Substitutions in a nanobody designed against glutathione S-transferase

The target is a glutathione S-transferase from Burkholderiaceae.

Target sequence: MKLVGPWLSGYTRRVGVTLNLLNIPFEHLPYHAYRQPERVAAFSPMKRVPALQLDDGQVLIDSGAIVDYLDSLVPAEQRLMPAGGPERVRAMQLVSYAAACYDKLARYCDELMLRPESHRLPHLQAGYLEQMQAGFGILNDAHAEPWLLGARISQADIMTVIAFQSAAVVMPHAITGDAFPRLARLAQHAMQSTAFSSTVPDLSDLQASGLVGTNGGA

Starting nanobody, numbered sequentially along the chain: QVQLVESGGGLVQAGGSLRLSCAASGSTVSDYTMGWYRQAPGKQRELVAVILAGVLTRYADSVEGRSTISSDNAKNTVYLQLSSLKPEDTAVYYCNAFGPILWGGGERDSYWGQGTQVTVSS

Predicted starting complex, target first:
Amino acid sequence: MKLVGPWLSGYTRRVGVTLNLLNIPFEHLPYHAYRQPERVAAFSPMKRVPALQLDDGQVLIDSGAIVDYLDSLVPAEQRLMPAGGPERVRAMQLVSYAAACYDKLARYCDELMLRPESHRLPHLQAGYLEQMQAGFGILNDAHAEPWLLGARISQADIMTVIAFQSAAVVMPHAITGDAFPRLARLAQHAMQSTAFSSTVPDLSDLQASGLVGTNGGA
Amino acid sequence: QVQLVESGGGLVQAGGSLRLSCAASGSTVSDYTMGWYRQAPGKQRELVAVILAGVLTRYADSVEGRSTISSDNAKNTVYLQLSSLKPEDTAVYYCNAFGPILWGGGERDSYWGQGTQVTVSS
Repeated sequence: MKLVGPWLSGYTRRVGVTLNLLNIPFEHLPYHAYRQPERVAAFSPMKRVPALQLDDGQVLIDSGAIVDYLDSLVPAEQRLMPAGGPERVRAMQLVSYAAACYDKLARYCDELMLRPESHRLPHLQAGYLEQMQAGFGILNDAHAEPWLLGARISQADIMTVIAFQSAAVVMPHAITGDAFPRLARLAQHAMQSTAFSSTVPDLSDLQASGLVGTNGGA
Repeated sequence: QVQLVESGGGLVQAGGSLRLSCAASGSTVSDYTMGWYRQAPGKQRELVAVILAGVLTRYADSVEGRSTISSDNAKNTVYLQLSSLKPEDTAVYYCNAFGPILWGGGERDSYWGQGTQVTVSS
């Protein structure tokens, strides 16, 4: 299988962590939708990441559909979503809150990347932050140790850790371990696994996005 | 205006360890991407490690597995723990603050300390 998209994409990282946890081998193709649109278009005409190319050449898109498919490849006891009933509904709702937080973060980042500073609307950016704080508050209060649903890791944990870490990087004053201590513990627990730690964005991606400076030259 | 002061460098034998410190003033380290860079004689300055908002760390390949970057927001200080030191690690080590990370955007500035010398003897 070939996973298309950079680790800087939270939804690509979701698929990467899922592949790692399910022990499914893959080749990582770290093409950016914005910087390398033609390379992404070779796999996904909509120029969206993540894209997962199967061994038969079929390409799956949307991280939600991809991770649902990946669960179908393993025995039920290894799956990252509950099979049904109230437990599945709860897992789906926690995934939805985490994905909604990441979507608001993505809109905030688009303002920073694509809009001149003089044309940004501070009250809209504040509204995005308020919605993220509400969603992370719900997720923080929902926890059961060591994972959100209890003893077993699920897609709710994967999406929550990725959304929280990404938001903390972009909004370090507002999205903090002190404000969301249970999410901080969840992320620390998740990062003990190479399933998560191996999907941290590359230095070149962080530099190209303006999150890390260039060397400056001496 | 951010001011950065490195300390903890010195002479160490190969296989040894050092902890470098970067004390910041004039702003809060959590507002910035904090980093350690190094420059060996005759070479360009290179990235060693970064910590973004105290929560996400990334390392250069040359030091991965042998280094840890961390922050202490209460002391407004960033640390670089180096272990299993090699003669190739001999360099001046610089602390860097890149940012700030702004909610409304804006230009980002880079602030550098004076550097601290690390010398690894064989």

All structures and binding effects here are computed estimates awaiting experimental confirmation.

Applied to the starting design, V55N is predicted to be roughly binding-neutral and is not kept. Valine in the binder's CDR2 loop rests against target A168, whereas asparagine finds no lasting partner. Binder L56 trades target V169 for Q165, and binder L47 and I101 gain contacts, which may offset the loss.

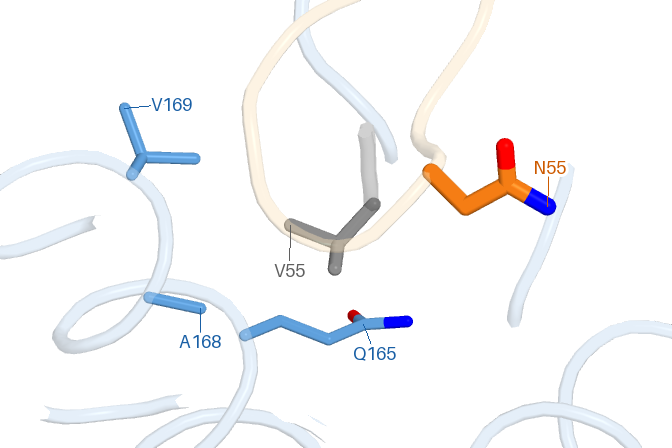
V55N near target Q165, A168 and V169, with the old side chain gray, the new one orange and target residues blue. The close-ups each come from a single predicted structure, whose polar contacts are dashed; the text goes by what most predictions agree on, which may be fewer bonds.

After T33F, the binder is expected to show a large loss in affinity relative to the starting design. This CDR1 threonine hydrogen-bonds to the backbone of target L211 and lies against V212, in the target's C-terminal tail. Phenylalanine cannot make that bond and may be too bulky, although the variant has no reliable structure to confirm this.

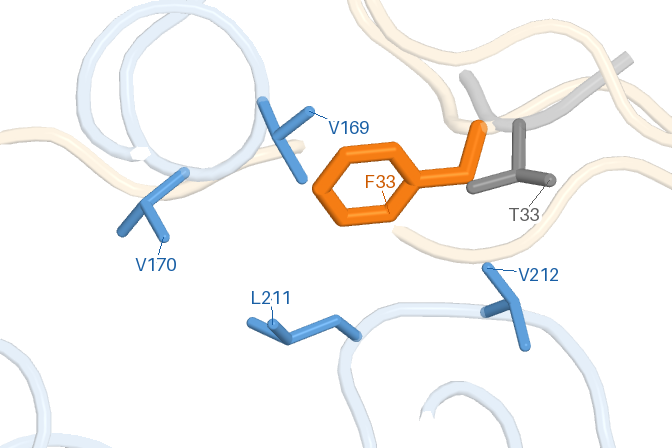
T33F with target V169, V170, L211 and V212.

In the next step, L52A is predicted to weaken binding greatly. The CDR2 leucine meets a hydrophobic cluster of target V169, L206 and L211. The variant cannot be placed with confidence, but alanine is probably too short to span these residues.

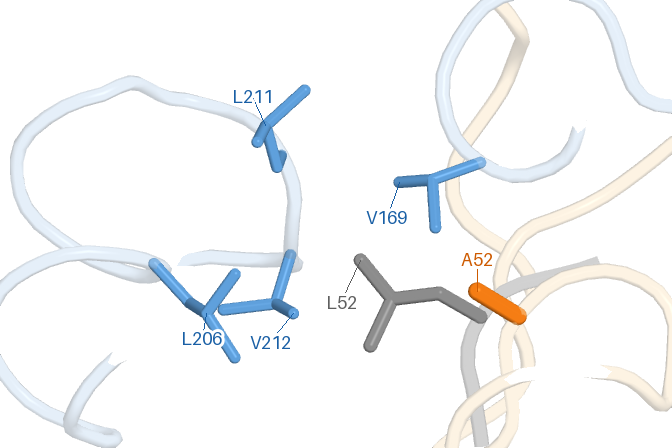
L52A with target V169, L206, L211 and V212.

Applied to the starting design, D31T is predicted to favor binding and gives the best design so far. Aspartate in CDR1 both touches and hydrogen-bonds to target H173, while threonine keeps only the packing. The contacts alone do not explain the gain; a neutral side chain may be easier to withdraw from water than a charged one.

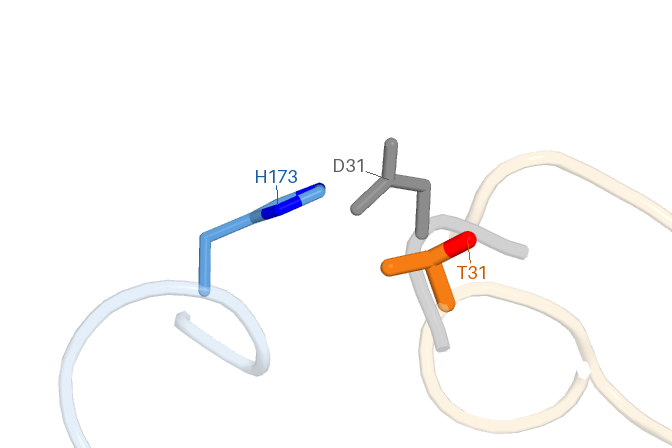
D31T beside target H173.

After R58K, F98E and W103Y together, the binder is expected to show a large loss in affinity relative to the best design so far. Lysine preserves the salt bridge to target D202. Glutamate gives up phenylalanine's packing against target L211, V212 and G213 for a hydrogen bond to Q207, and tyrosine retains only target L112 and M113 from tryptophan's broader patch. The binder shifts, and its T33 loses hold of the tail. Replacing a hydrophobic contact with a charge is a plausible cause, but no substitution is isolated.

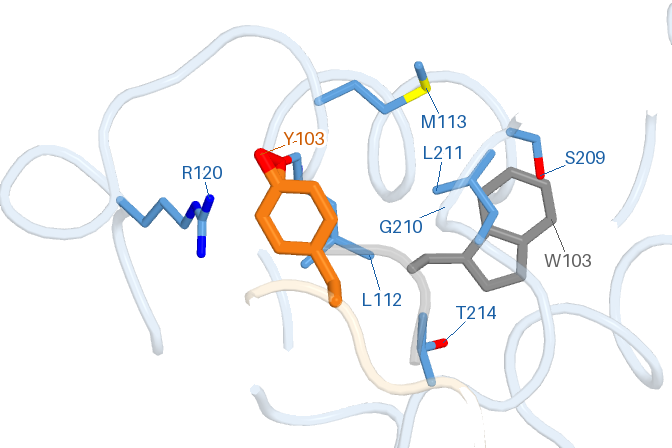
W103Y with target L112, M113, R120, S209, G210, L211 and T214.

On its own, T33S is predicted to weaken binding. Serine keeps the hydrogen bond to the target L211 backbone but loses the contact with V212. Threonine's methyl group therefore seems to matter, and the earlier phenylalanine result suggests that bulk alone is no substitute.

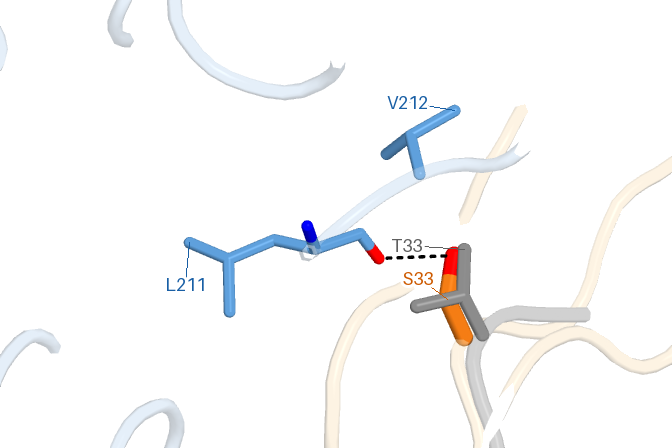
T33S with target L211 and V212.

Applied to the best design so far, L56K is predicted to disfavor binding strongly. Leucine in CDR2 lies against target V169 and V200. No dependable structure emerges for the variant, but these nonpolar partners would offer little to compensate for burying lysine's charge.

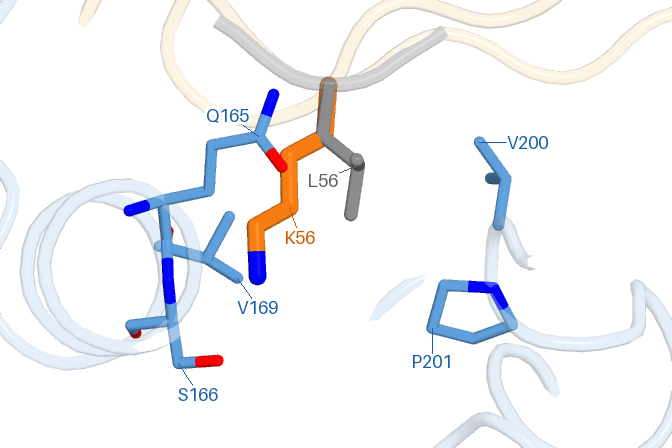
L56K, overlaid on the earlier design's pose, with target Q165, S166, V169, V200 and P201.

After G104M, the binder is expected to lose affinity. The glycine backbone in CDR3 hydrogen-bonds to target R120. Methionine instead reaches target L112 and M113, while binder W103 loses its contact with L112. The new packing apparently does not repay what it displaces.

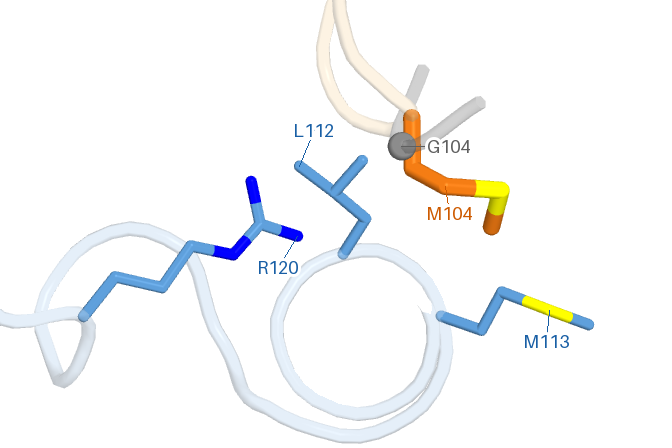
G104M with target L112, M113 and R120.

In combination, R58K, E107P and S110N are predicted to strengthen binding, and all three are carried forward. At binder position 58, arginine's salt bridge to target D202 and contact with L206 give way to lysine's packing against V200 and hydrogen bonds to the V200 and P201 backbones. Binder positions 107 and 110 make no persistent target contact before or after, though they could influence the shape of CDR3, where R108 stops packing against target G210. The gain cannot be assigned to any one substitution.

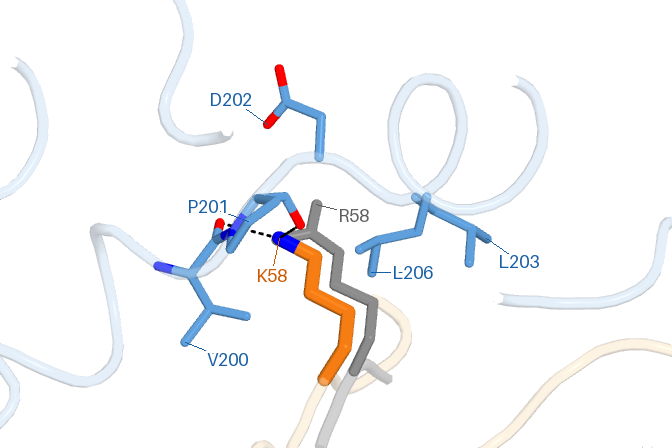
R58K with target V200, P201, D202, L203 and L206.

Applied to this new best design, W103Y is predicted to be about binding-neutral, and tryptophan stays. The smaller ring keeps target C109, M113 and V170 but lets go of L112, S209 and L211. In this arrangement, an aromatic ring covering part of the patch appears sufficient.

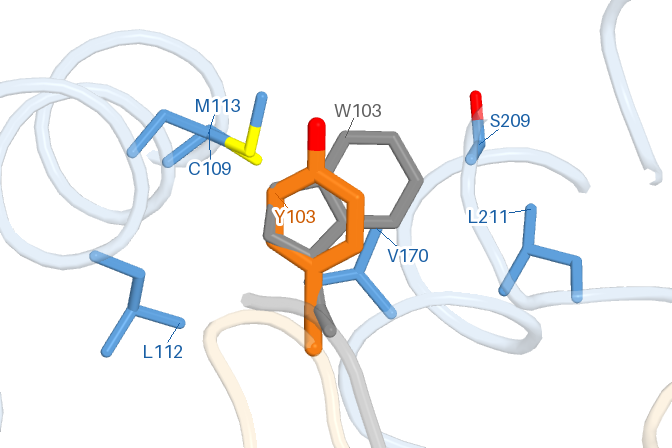
W103Y with target C109, L112, M113, V170, S209 and L211.

After L102P, the binder is expected to show a large gain in affinity, and this becomes the best design so far. Leucine has no stable target contact and proline only grazes target L112 and R120, so direct packing explains little. Proline restricts the backbone and may favor a different CDR3 shape. The binder shifts, and its W103 now lies among target Y108, E111, R120, L121, Q125 and Y128. Binder framework residues Y37 and L47 gain hydrogen bonds to target G213 and N215, respectively. Meanwhile, binder L52 trades target L211 for L206, binder K58 loses its bond to target P201, and binder I101 leaves target P172.

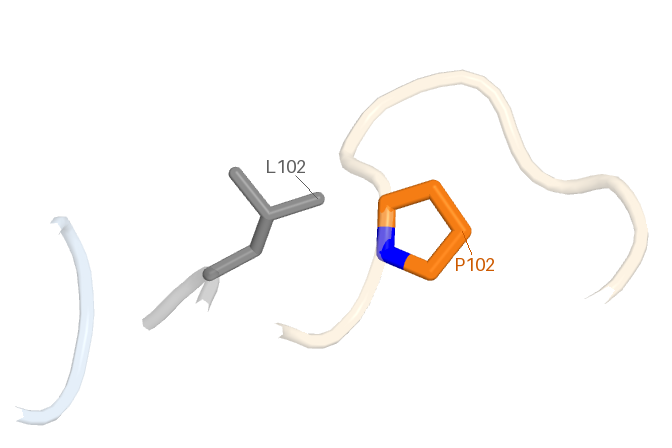
L102P, with the old binder overlaid on the new pose and no target residue near enough to draw.

Taken together, G54S, W103R and G105D are predicted to weaken binding. Binder position 54 remains without a regular partner. Arginine only brushes the target, giving up tryptophan's broad packing and its hydrogen bonds to target R120 and L121. Aspartate bonds through its backbone to target E117 but brings two negative charges close together. Both the lost packing and the repulsion may contribute.

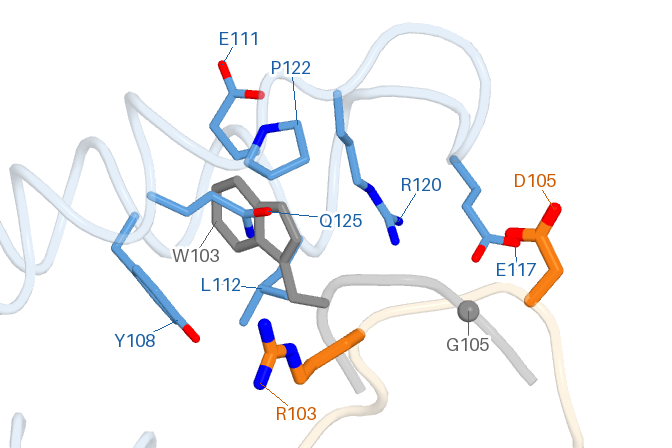
W103R and G105D with target Y108, E111, L112, E117, R120, P122 and Q125.

Applied to the best design so far, G104Y is predicted to disfavor binding. Glycine scarcely reaches target E117, whereas tyrosine lies against L112, M113 and R120. Some earlier contacts return, but the binder's framework loses its bonds to target G213 and N215. As with methionine, a large side chain here seems to gain local packing at a cost elsewhere.

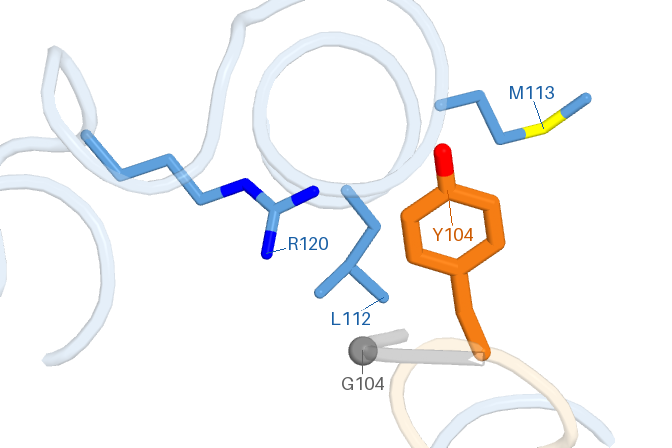
G104Y with target L112, M113 and R120, the old binder overlaid on the new pose.

After S30I, F98S and W103Y, the binder is expected to show a loss in affinity. Binder position 30 stays at the fringe of target P172. Tyrosine preserves much of tryptophan's network and adds a hydrogen bond to target E111. Serine, however, abandons target L211, V212 and G213, and binder T33 also loses target V212. The reduced packing on the tail is a likely cause, though it is not tested alone.

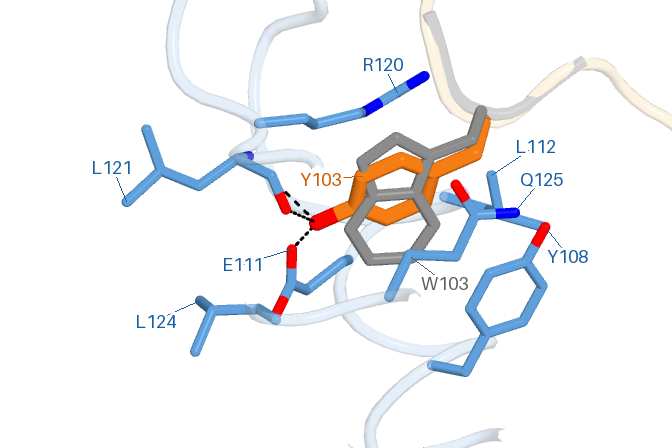
W103Y with target Y108, E111, L112, R120, L121, L124 and Q125.

By itself, G105L is predicted to weaken binding. A glancing contact with target E117 becomes an equally faint one with L112. Binder W103 gains target M113 and L211, but the framework's bonds to target G213 and N215 disappear, as does binder L52's contact with target L206. Glycine may permit a loop shape that leucine disturbs.

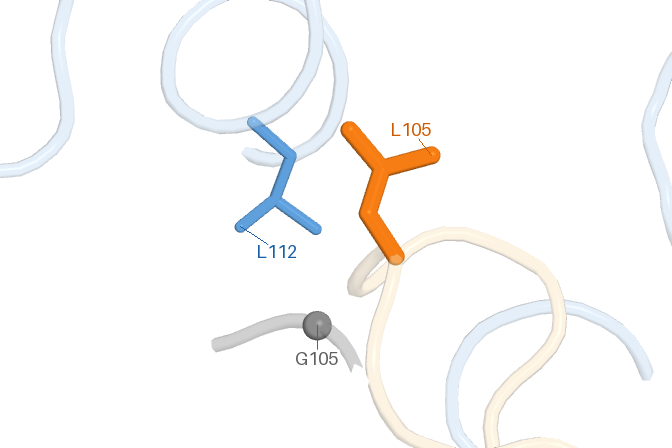
G105L with target L112, the old binder overlaid on the new pose.

Applied together to the best design so far, I101Y, W103H and G106D are predicted to disfavor binding. Tyrosine keeps isoleucine's contact with target G210 but loses L112, and neither histidine nor aspartate holds a steady partner. Losing tryptophan's whole network is the most conspicuous change, although its share of the effect is unknown.

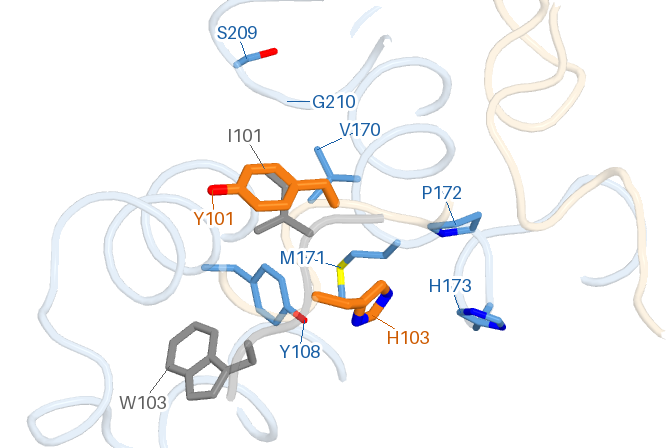
W103H and I101Y with target Y108, V170, M171, P172, H173, S209 and G210, the old binder overlaid on the new pose.

After F98V, I101T and R108Y, the binder is expected to show a large loss in affinity. Valine retains only target G213 from phenylalanine's patch. Threonine gives up isoleucine's packing on target L112 and G210 for a backbone hydrogen bond to G210, while tyrosine loses arginine's bond to that same residue. Together they probably loosen the grip on the tail.

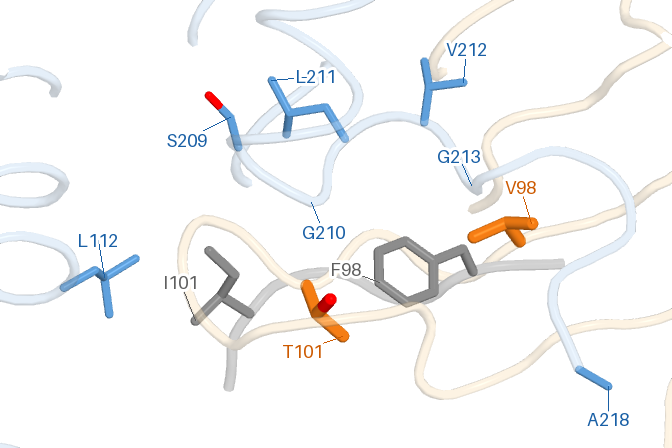
F98V and I101T with target L112, S209, G210, L211, V212, G213 and A218.

As a single substitution, F98L is predicted to leave binding about unchanged and is not kept. Leucine holds target V212 but loses L211 and G213, while binder R45 gains a backbone hydrogen bond with target G216. A fairly large hydrophobic side chain seems adequate here, perhaps helped by the new bond.

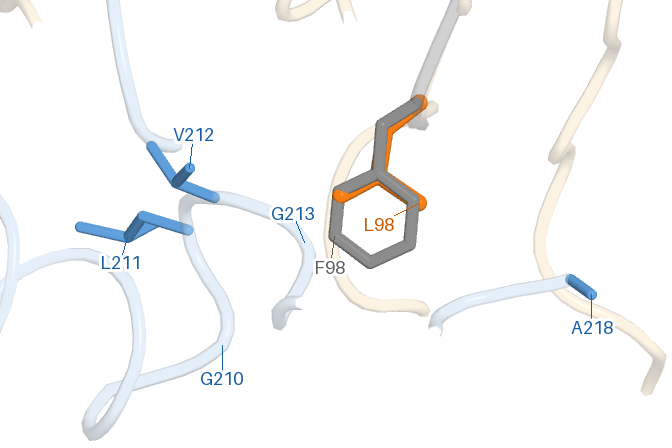
F98L with target G210, L211, V212, G213 and A218.

The best design overall carries D31T, R58K, L102P, E107P and S110N. It is predicted to bind far better than the starting nanobody, and its interface is modelled with confidence.

Final sequence: QVQLVESGGGLVQAGGSLRLSCAASGSTVSTYTMGWYRQAPGKQRELVAVILAGVLTKYADSVEGRSTISSDNAKNTVYLQLSSLKPEDTAVYYCNAFGPIPWGGGPRDNYWGQGTQVTVSS

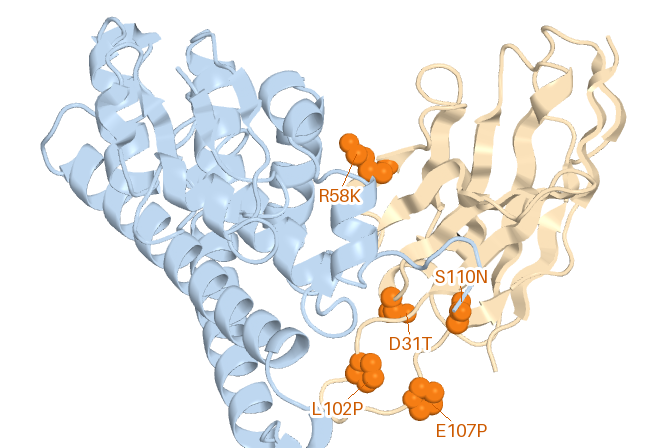
The final complex, with the target pale blue, the binder pale orange and side chains that differ from the start as orange spheres.

The predictions favor a binder that holds the target's C-terminal tail through hydrophobic packing and backbone hydrogen bonds. On the binder, this means threonine at 33, phenylalanine or leucine at 98, and support from Y37, R45, L47 and R108. Leucines at 52 and 56 suit the surface around target V169, V200 and L206. Binder position 31 favors threonine over aspartate, and 55 tolerates asparagine. K58, P107 and N110 are supported only as a group.

In CDR3, the predictions favor proline at 102, glycines at 104 and 105, and a large aromatic ring at 103, where tryptophan reaches target Y108 and Y128; tyrosine alone is tested, and matches it, only before the binder shifts. They disfavor phenylalanine or serine at 33, alanine at 52, lysine at 56 and bulky replacements for either glycine, even those that add contacts. Small or charged residues at 98, and arginine or histidine at 103, also look unfavorable, though that evidence comes only from combined substitutions.